The target is a DUF982 domain-containing protein from the Rhizobium/Agrobacterium group.

Target sequence: MTDEKPWKRPLTIAIGSVKYVVKSARDAAWLLADKWPVLTGDAFVRALKACAAVMEGKRGGGHARQALIAAARDANLQIEG

Starting antibody Fv, numbered sequentially along each chain: VH: QVQLVQSGAEVKKPGSSVKVSCKASGGTFNIRVASWVRQAPGQGLEWMGWIIPVLGSTNYAQKFQGRVIITADESSNTAYMELNSLKSEDTAVYYCAKLSVRYDPETGDIQYQGLAIWGQGTMVTVSS VL: DIVLTQTPLSLPVSLGDQASISCRSSQSLLDSDGNNYLHWYLQKPGQSPKLLIYKASNRDSGVPDRFSGSGSGTDFTLKISRVEAEDLGVYFCSQHDFMGPVTFGAGTKLELK

Backbone model:
């Protein structure tokens, strides 16, 4: 398992009644894989691929963070951070 | 919450194939990562592989490479495991299982839980 | 590939005994995030496996506090402080995270003397 440093500014994403704190591409990948309200769509797929690329060392953590924000907006989720 | 319901028991001849289904129901989330694990009578648990359906991404245990095909139909919330060229030693109960994450109520942190949800199992008997 | 070695393979007990089950990994399971990705499952006769402990020491929801997990790196232990009849079955340790393959130990059968 390849890990990245925690993001300097975590994201908080509300899904249902729960607010999840996302600190890394790995956190993002797990949230997308288990809890995400949509299973399809370009933003969702791009977020999963971005997380994989960061975890493989091909991209910096900001790449996954930006893609997750886009996926959350596409899914009409409240985000902070 | 989420339940995994598998297809019924099967009796197969050597050399044939079996395809076991695993349908997710309940709750707000669907199968996104499906893992398949089998257990021969009186034996331990043996991981076969998993799929991330939206990416078409699979990872198969080396033992099953070339004989196992794991697929999913996201529109029906159903994952499938197909095992080809069956032998008598493939007689086992086949389980689907789903990873899950948990929310830490004190911090809001995401906590990986492993394979938290399991189907009821499907007995596959391979005999002549 | 990671190999998990459980000991003992059979653990006969009397109700009320303390039980201890060991799982040794061929490689460190300690991730750079400080977590050990080692999990414990219980399979009761005729049932599917059930998650007990995730990430070495965290009890799943509804798991009684008589179950505790400990360890780090390559050596892990599951303890049951007072065995009850409902605790009988086969205990498996397992290693996995989201992206990697899954490995199970051979299992430890907890059974009455």
């Amino acid at each position: 398992m390849t890990d990245e440093k925690p993001w300097k500014r975590p994201l908080t994403i509300a899904i249902g009644s729960v607010k999840y704190v996302v600190k890394s591409a790995r956190d993002a990948a797990w949230l997308l894989a288990d809890k995400w309200p949509v299973l399809t769509g370009d933003a969702f797929v791009r977020a999963l691929k971005a997380c994989a690329a960061v975890m493989e060392g091909k991209r910096g953590g900001g790449h996954a963070r930006q893609a997750l924000i886009a996926a959350a907006r596409d899914a009409n989720l409240q985000i902070e951070g | 919450q989420v339940q995994l319901v598998q297809s019924g028991a099967e009796v197969k001849k050597p050399g044939s194939s079996v395809k076991v289904s695993c349908k997710a129901s309940g709750g707000t989330f669907n199968i996104r990562v499906a893992s398949w694990v089998r257990q021969a009578p009186g034996q331990g648990l043996e991981w076969m592989g998993w799929i991330i359906p939206v990416l078409g991404s699979t990872n198969y245990a080396q033992k099953f490479q070339g004989r196992v095909i794991i697929t999913a139909d996201e529109s029906s919330n159903t994952a499938y495991m197909e095992l080809n060229s069956l032998k008598s030693e493939d007689t086992a109960v086949y389980y689907c299982a789903k990873l899950s994450v948990r929310y830490d109520p004190e911090t809001g942190d995401i906590q990986y839980q492993g394979l938290a949800i399991w189907g009821q199992g499907t007995m596959v008997t391979v005999s002549s | 590939d990671i190999v998990l070695t459980q000991t003992p393979l059979s653990l006969p007990v009397s109700l009320g005994d303390q039980a201890s089950i060991s799982c040794r990994s061929s490689q460190s399971l300690l991730d750079s995030d400080g977590n050990n990705y080692l999990h414990w499952y219980l399979q009761k006769p005729g049932q599917s496996p059930k998650l007990l402990i995730y990430k070495a020491s965290n009890r799943d929801s509804g798991v009684p506090d008589r179950f505790s997990g400990s360890g780090s790196g390559t050596d892990f232990t599951l303890k049951i402080s007072r065995v009850e009849a409902e605790d009988l079955g086969v205990y498996f340790c397992s290693q996995h995270d989201f992206m990697g393959p899954v490995t199970f130990g051979a299992g430890t059968k907890l059974e009455l003397k």

All structures and outcomes here are computed predictions, and none comes from an experiment.

Problem: Is the heavy T107N/light D97Y variant predicted to bind more or less avidly than the starting design?

Solution: About equally. Light Y97 keeps the aspartate's contact with target M1 and adds packing and a hydrogen bond to target R26, but light M99 loses target M55. Heavy 107 goes from grazing target V21 to making no steady contact. Gains and losses may cancel, and the starting design remains the current lead.

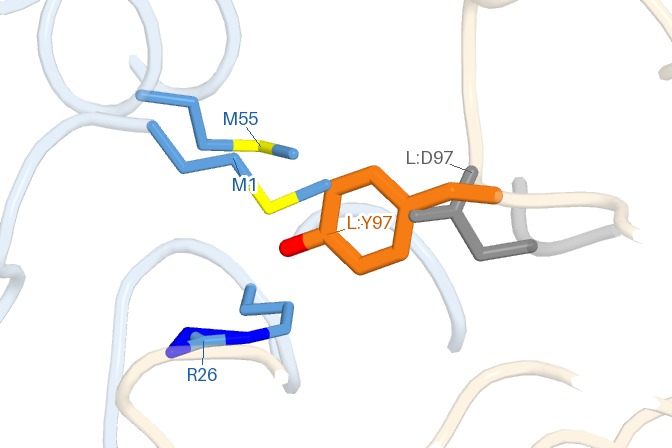
Light D97Y near target M1, R26 and M55, with the old side chain gray, the new one orange and target residues blue. In every panel, a dashed line is a polar contact in that particular model; the text follows the consensus of the predictions, so the two can differ.

Problem: Would dropping heavy L99F/light M99F mean missing a better predicted binder?

Solution: Yes, modelled binding improves, and this becomes the current lead. Heavy L99 only brushes target D34, whereas F99 rests against target W30 and A33. Light F99 keeps the methionine's contact with target M55 and adds A29. Both rings cover nonpolar helical surface, which plausibly explains the gain, though their shares cannot be separated.

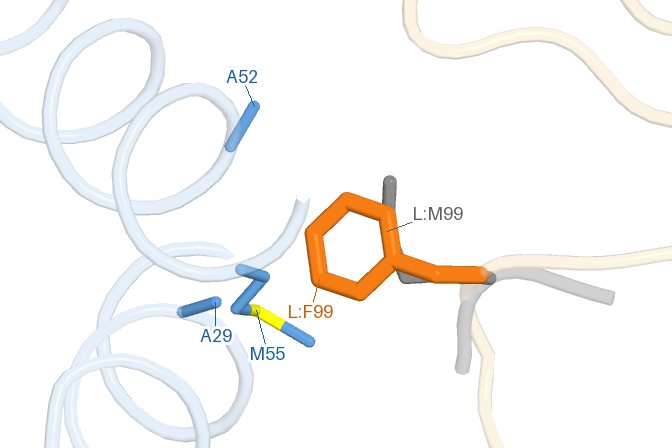
Light M99F beside target A29, A52 and M55.

Problem: Would heavy L55I/light D33H strengthen the predicted grip?

Solution: No, it stays roughly where it is, and neither substitution is kept. Heavy I55 lies against target L48 and K49, just as leucine does. Light H33 trades a salt bridge with target R26 for packing on P6 and a hydrogen bond to the E4 backbone, apparently an even exchange.

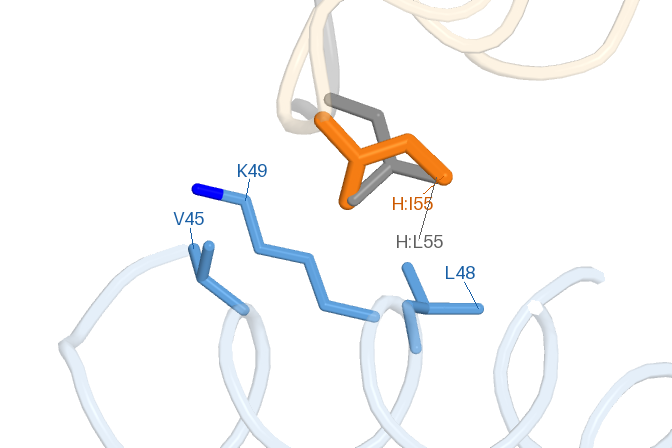
Heavy L55I beside target V45, L48 and K49.

Problem: Rank heavy Y103S/light D31Y against the current lead: which is predicted to bind more strongly?

Solution: The variant, by a large margin, so it takes over. Heavy Y103 lies on target V18 and Y20; serine keeps Y20 and hydrogen-bonds to the K19 backbone, perhaps because a small residue lets the loop approach this strand. Light Y31 replaces a salt bridge to target R26 with packing on R26 and D3, while light D33 also loses its bridge to R26. A neutral ring may suit these opposite charges better than an acid does, but either substitution could drive the gain.

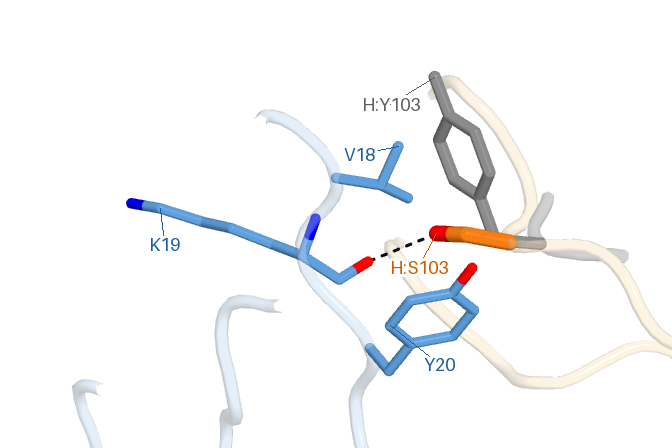
Heavy Y103S beside target V18, K19 and Y20.

Problem: Is heavy N30F/S103D/I110F likely to strengthen binding?

Solution: No, predicted binding is far weaker, and the current lead stands. Heavy D103 gains target V18 and a salt bridge with K35, but gives up the K19 backbone bond. Heavy F110 keeps the isoleucine's contacts except target V21, and heavy F30 touches target L39 as before. A looser fit along the strand could be responsible, with no single culprit identified.

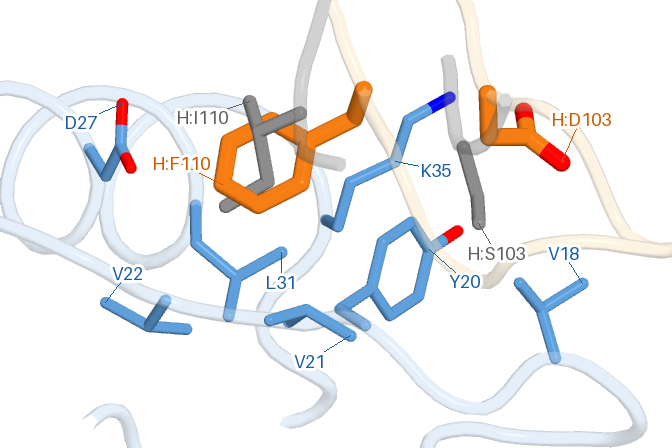
Heavy I110F and S103D among target V18, Y20, V21, V22, D27, L31 and K35.

Problem: Should we expect heavy G108S/light Y37V to bind more or less avidly than the current lead?

Solution: About equally in the model, so it is set aside. Heavy S108 preserves the glycine's backbone hydrogen bond with target V21 and adds contact with K19. Light V37 loses the tyrosine's hold on target W30, but light H96 picks up that ring, which may compensate.

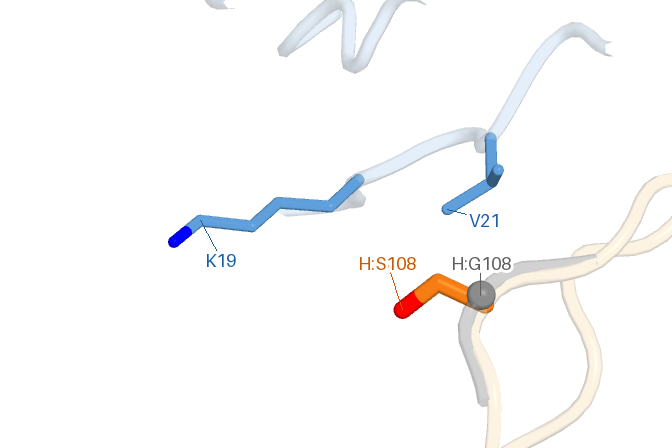
Heavy G108S beside target K19 and V21.

Problem: If we drop heavy V101I/light F98L, do we miss a better binder?

Solution: No, predicted binding is about the same, so it goes. Heavy I101 adds target L31 to the valine's contacts with W30, D34 and K35, but loses a backbone hydrogen bond to K35, and heavy I110 lets go of L31. Light L98 settles against target A29 and W30, where phenylalanine only skims W30 in this lead. Contacts seem mostly to be redistributed.

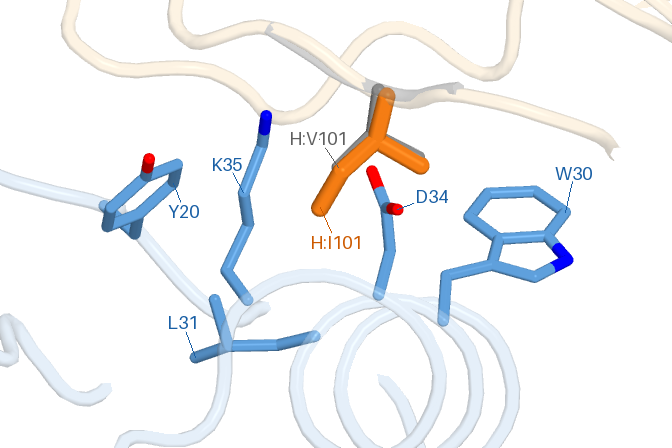
Heavy V101I among target Y20, W30, L31, D34 and K35.

Problem: Would heavy N30G/heavy S103Y/light D97S tighten the modelled grip?

Solution: No, it weakens greatly, and the current lead stays. Heavy Y103 regains target V18 at the cost of the K19 backbone bond. Heavy G30 retains little of the asparagine's contact with target L39, and light S97 reduces a salt bridge with target R26 to a hydrogen bond. All three may contribute, but this is another decline in which heavy S103 is replaced.

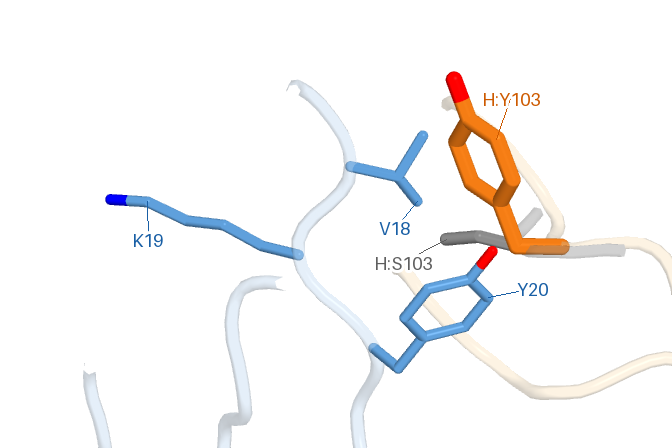
Heavy S103Y beside target V18, K19 and Y20.

Problem: Which ranks higher for predicted binding, heavy V101I/light Y37L/light G100A or the current lead?

Solution: The variant appears stronger and becomes the current lead. Heavy I101 again takes over target L31 from heavy I110. Light L37 leaves target W30 and just reaches R26, while light A100 adds a faint touch on target M1. Meanwhile, the unchanged heavy Y112 gains packing on target R26 and hydrogen bonds to D27. Since heavy V101I brings no gain alongside light F98L, the benefit may depend on this combination and its indirect effects.

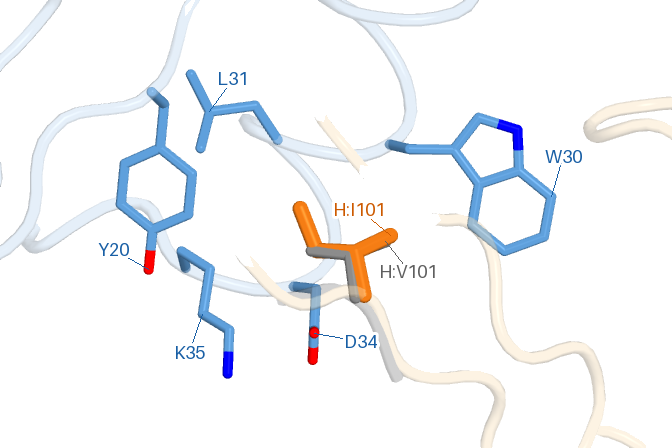
Heavy V101I among target Y20, W30, L31, D34 and K35.

Problem: Is heavy S103T/light Y31V likely to improve binding?

Solution: No, the prediction is weaker, and the variant is discarded. Heavy T103 keeps the serine's bond to the target K19 backbone and adds V18, so that bond alone does not secure the result. Light V31 retains target R26 but loses the tyrosine's contact with D3. Either the extra methyl at heavy 103 or the missing ring at light 31 could be the cost.

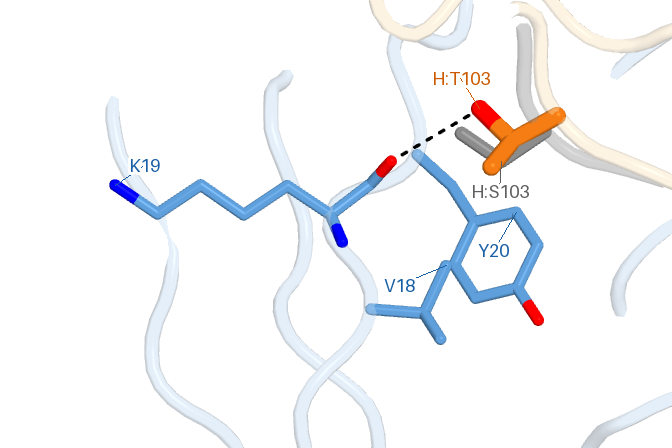
Heavy S103T beside target V18, K19 and Y20.

Problem: Does the model have heavy R102A/G108Q binding more or less avidly than the current lead?

Solution: About equally, so nothing changes. Heavy 102 hardly meets target Y20 as either arginine or alanine. Heavy Q108, like serine earlier, touches target K19 and keeps the backbone bond with V21. That bond needs no particular side chain, which probably explains the tolerance.

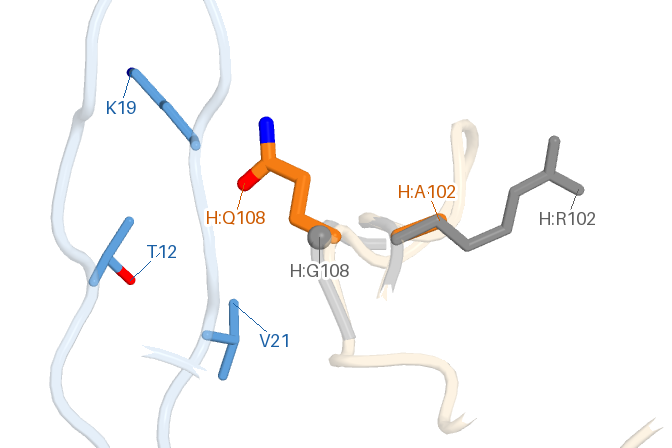
Heavy G108Q and R102A near target T12, K19 and V21.

Problem: I'm tempted to drop heavy S103Y/light Y31D. Would I miss a better binder?

Solution: No, drop it; predicted binding falls sharply. Both positions revert to their starting residues. Heavy Y103 trades the target K19 backbone bond for V18 contact. Light D31 restores a salt bridge with target R26 but leaves D3, and neighboring light S32 loses a hydrogen bond to D3. The reversal supports the serine and tyrosine as a pair without separating them.

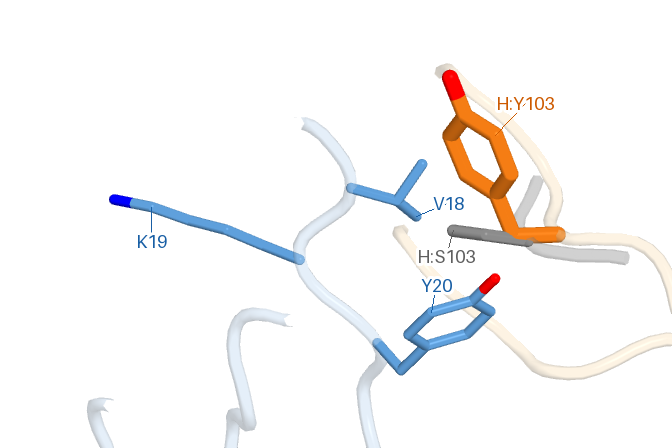
Heavy S103Y beside target V18, K19 and Y20.

Problem: Would heavy S57R/heavy Y112N/light D33T strengthen the computed grip?

Solution: No, it is roughly unchanged, and the current lead holds. Heavy R57 forms a salt bridge with target E56, where serine has no steady contact. Heavy N112 keeps target W30 but loses R26 and D27. Light T33 sheds both a salt bridge with target R26 and an unfavorable closeness to D27. These changes may offset one another, but they caution against calling heavy Y112 essential.

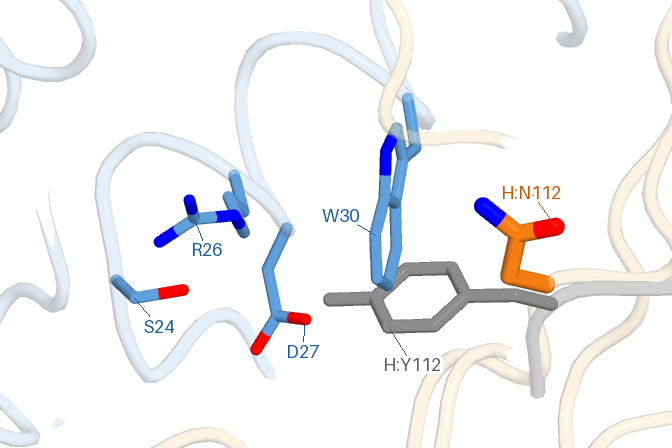
Heavy Y112N near target S24, R26, D27 and W30.

Problem: Rank heavy S57R/light F98L against the current lead: which has the stronger predicted binding?

Solution: Neither; they look equivalent, and the variant is not adopted. Heavy R57 again bridges to target E56. Light L98 keeps target A29 and W30 but loses A33, which phenylalanine reaches in this lead. The new bridge brings no net gain, possibly because such charges give up favorable interactions with water to pair.

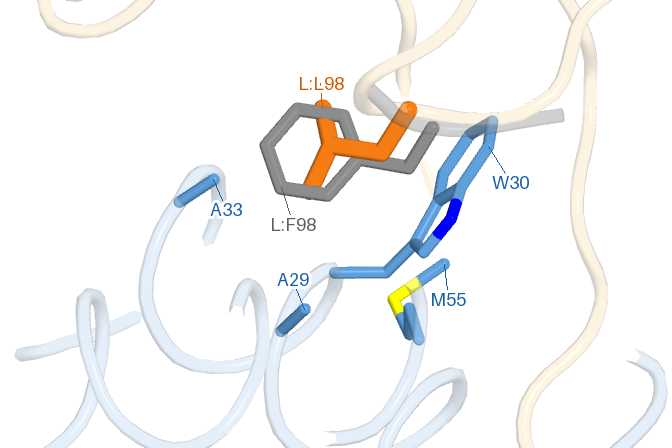
Light F98L near target A29, W30, A33 and M55.

Problem: Is heavy G56D/light F98L likely to strengthen binding?

Solution: No, it is predicted to be neutral and is left out. Heavy 56 makes no lasting target contact as glycine or aspartate. Light L98 this time keeps all of the phenylalanine's partners, target A29, W30 and A33. Its repeated appearance in neutral variants suggests that this patch accepts either hydrophobic side chain.

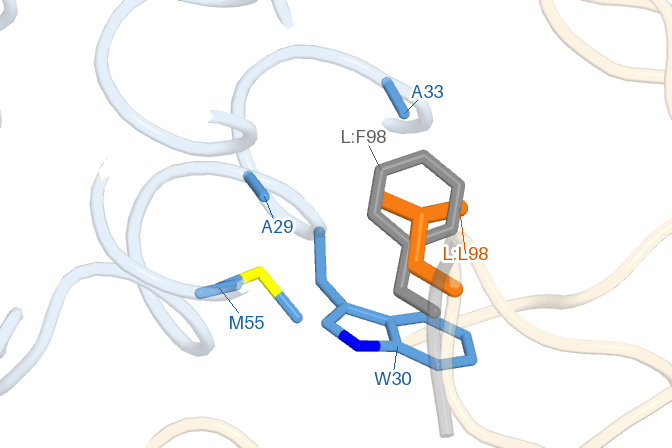
Light F98L near target A29, W30, A33 and M55.

Problem: Is heavy I101G/heavy Y112F/light Y31R predicted to bind more or less avidly than the current lead?

Solution: Much less avidly, so the current lead stays. Heavy G101 loses target L31 and the backbone bond to D34, and only skims W30, D34 and K35. Heavy F112 keeps target W30 but loses R26 and the hydrogen bonds to D27. Light R31 still touches target D3 and R26, but puts a positive charge beside R26. Because heavy N112 loses similar contacts in a neutral variant, the missing isoleucine and the charge repulsion are the likelier causes.

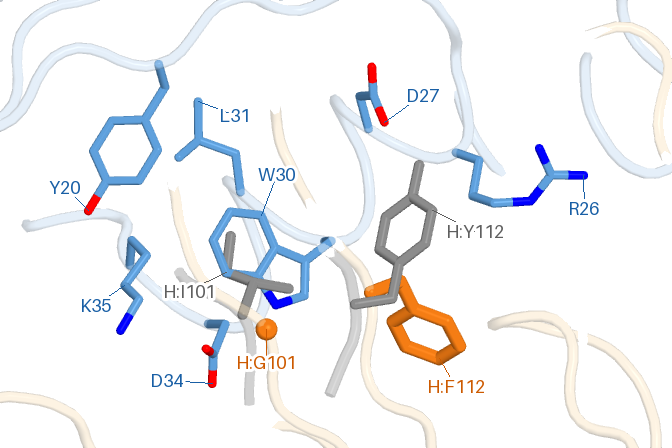
Heavy I101G and Y112F among target Y20, R26, D27, W30, L31, D34 and K35.

The best design overall carries heavy L99F/V101I/Y103S and light D31Y/Y37L/M99F/G100A. It is predicted to bind far better than the start, with a confidently modelled interface.

Final sequence: VH: QVQLVQSGAEVKKPGSSVKVSCKASGGTFNIRVASWVRQAPGQGLEWMGWIIPVLGSTNYAQKFQGRVIITADESSNTAYMELNSLKSEDTAVYYCAKFSIRSDPETGDIQYQGLAIWGQGTMVTVSS VL: DIVLTQTPLSLPVSLGDQASISCRSSQSLLYSDGNNLLHWYLQKPGQSPKLLIYKASNRDSGVPDRFSGSGSGTDFTLKISRVEAEDLGVYFCSQHDFFAPVTFGAGTKLELK

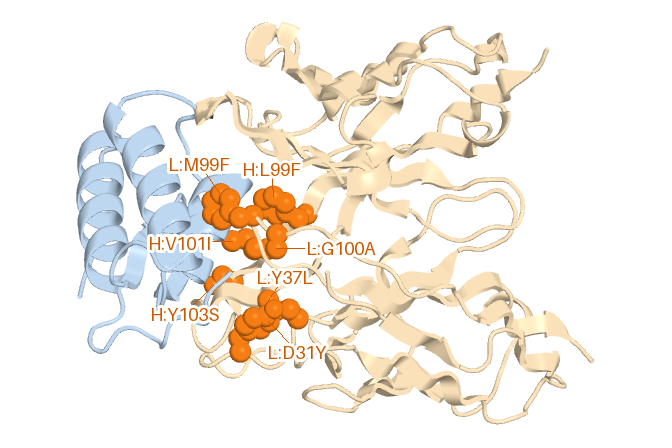
The final complex, with the target pale blue, the binder pale orange and side chains that differ from the start as orange spheres.

The predictions favor hydrophobic cover over the target helix around W30: phenylalanine at heavy 99, isoleucine or valine at heavy 101, and phenylalanine or leucine at light 98. A phenylalanine at light 99 extends that cover from target A29 to C51, A52 and M55.

Along the target strand, they favor serine at heavy 103, bonded to the K19 backbone, while heavy 108 can vary as its backbone pairs with V21. Against target D3 and R26, they favor tyrosine at light 31.

Other modelled contacts persist from the start but are never tested by substitution: heavy K98 and D109 form salt bridges with target D34 and K23, heavy R32 bonds to the target W36 backbone, and heavy V54 meets target F44.

The predictions argue against larger residues at heavy 103, glycine at heavy 101, and a charged residue or valine at light 31, though each is seen only alongside other substitutions. Extra salt bridges are no guarantee of improvement: this target appears to reward nonpolar packing and a close fit to its backbone more reliably.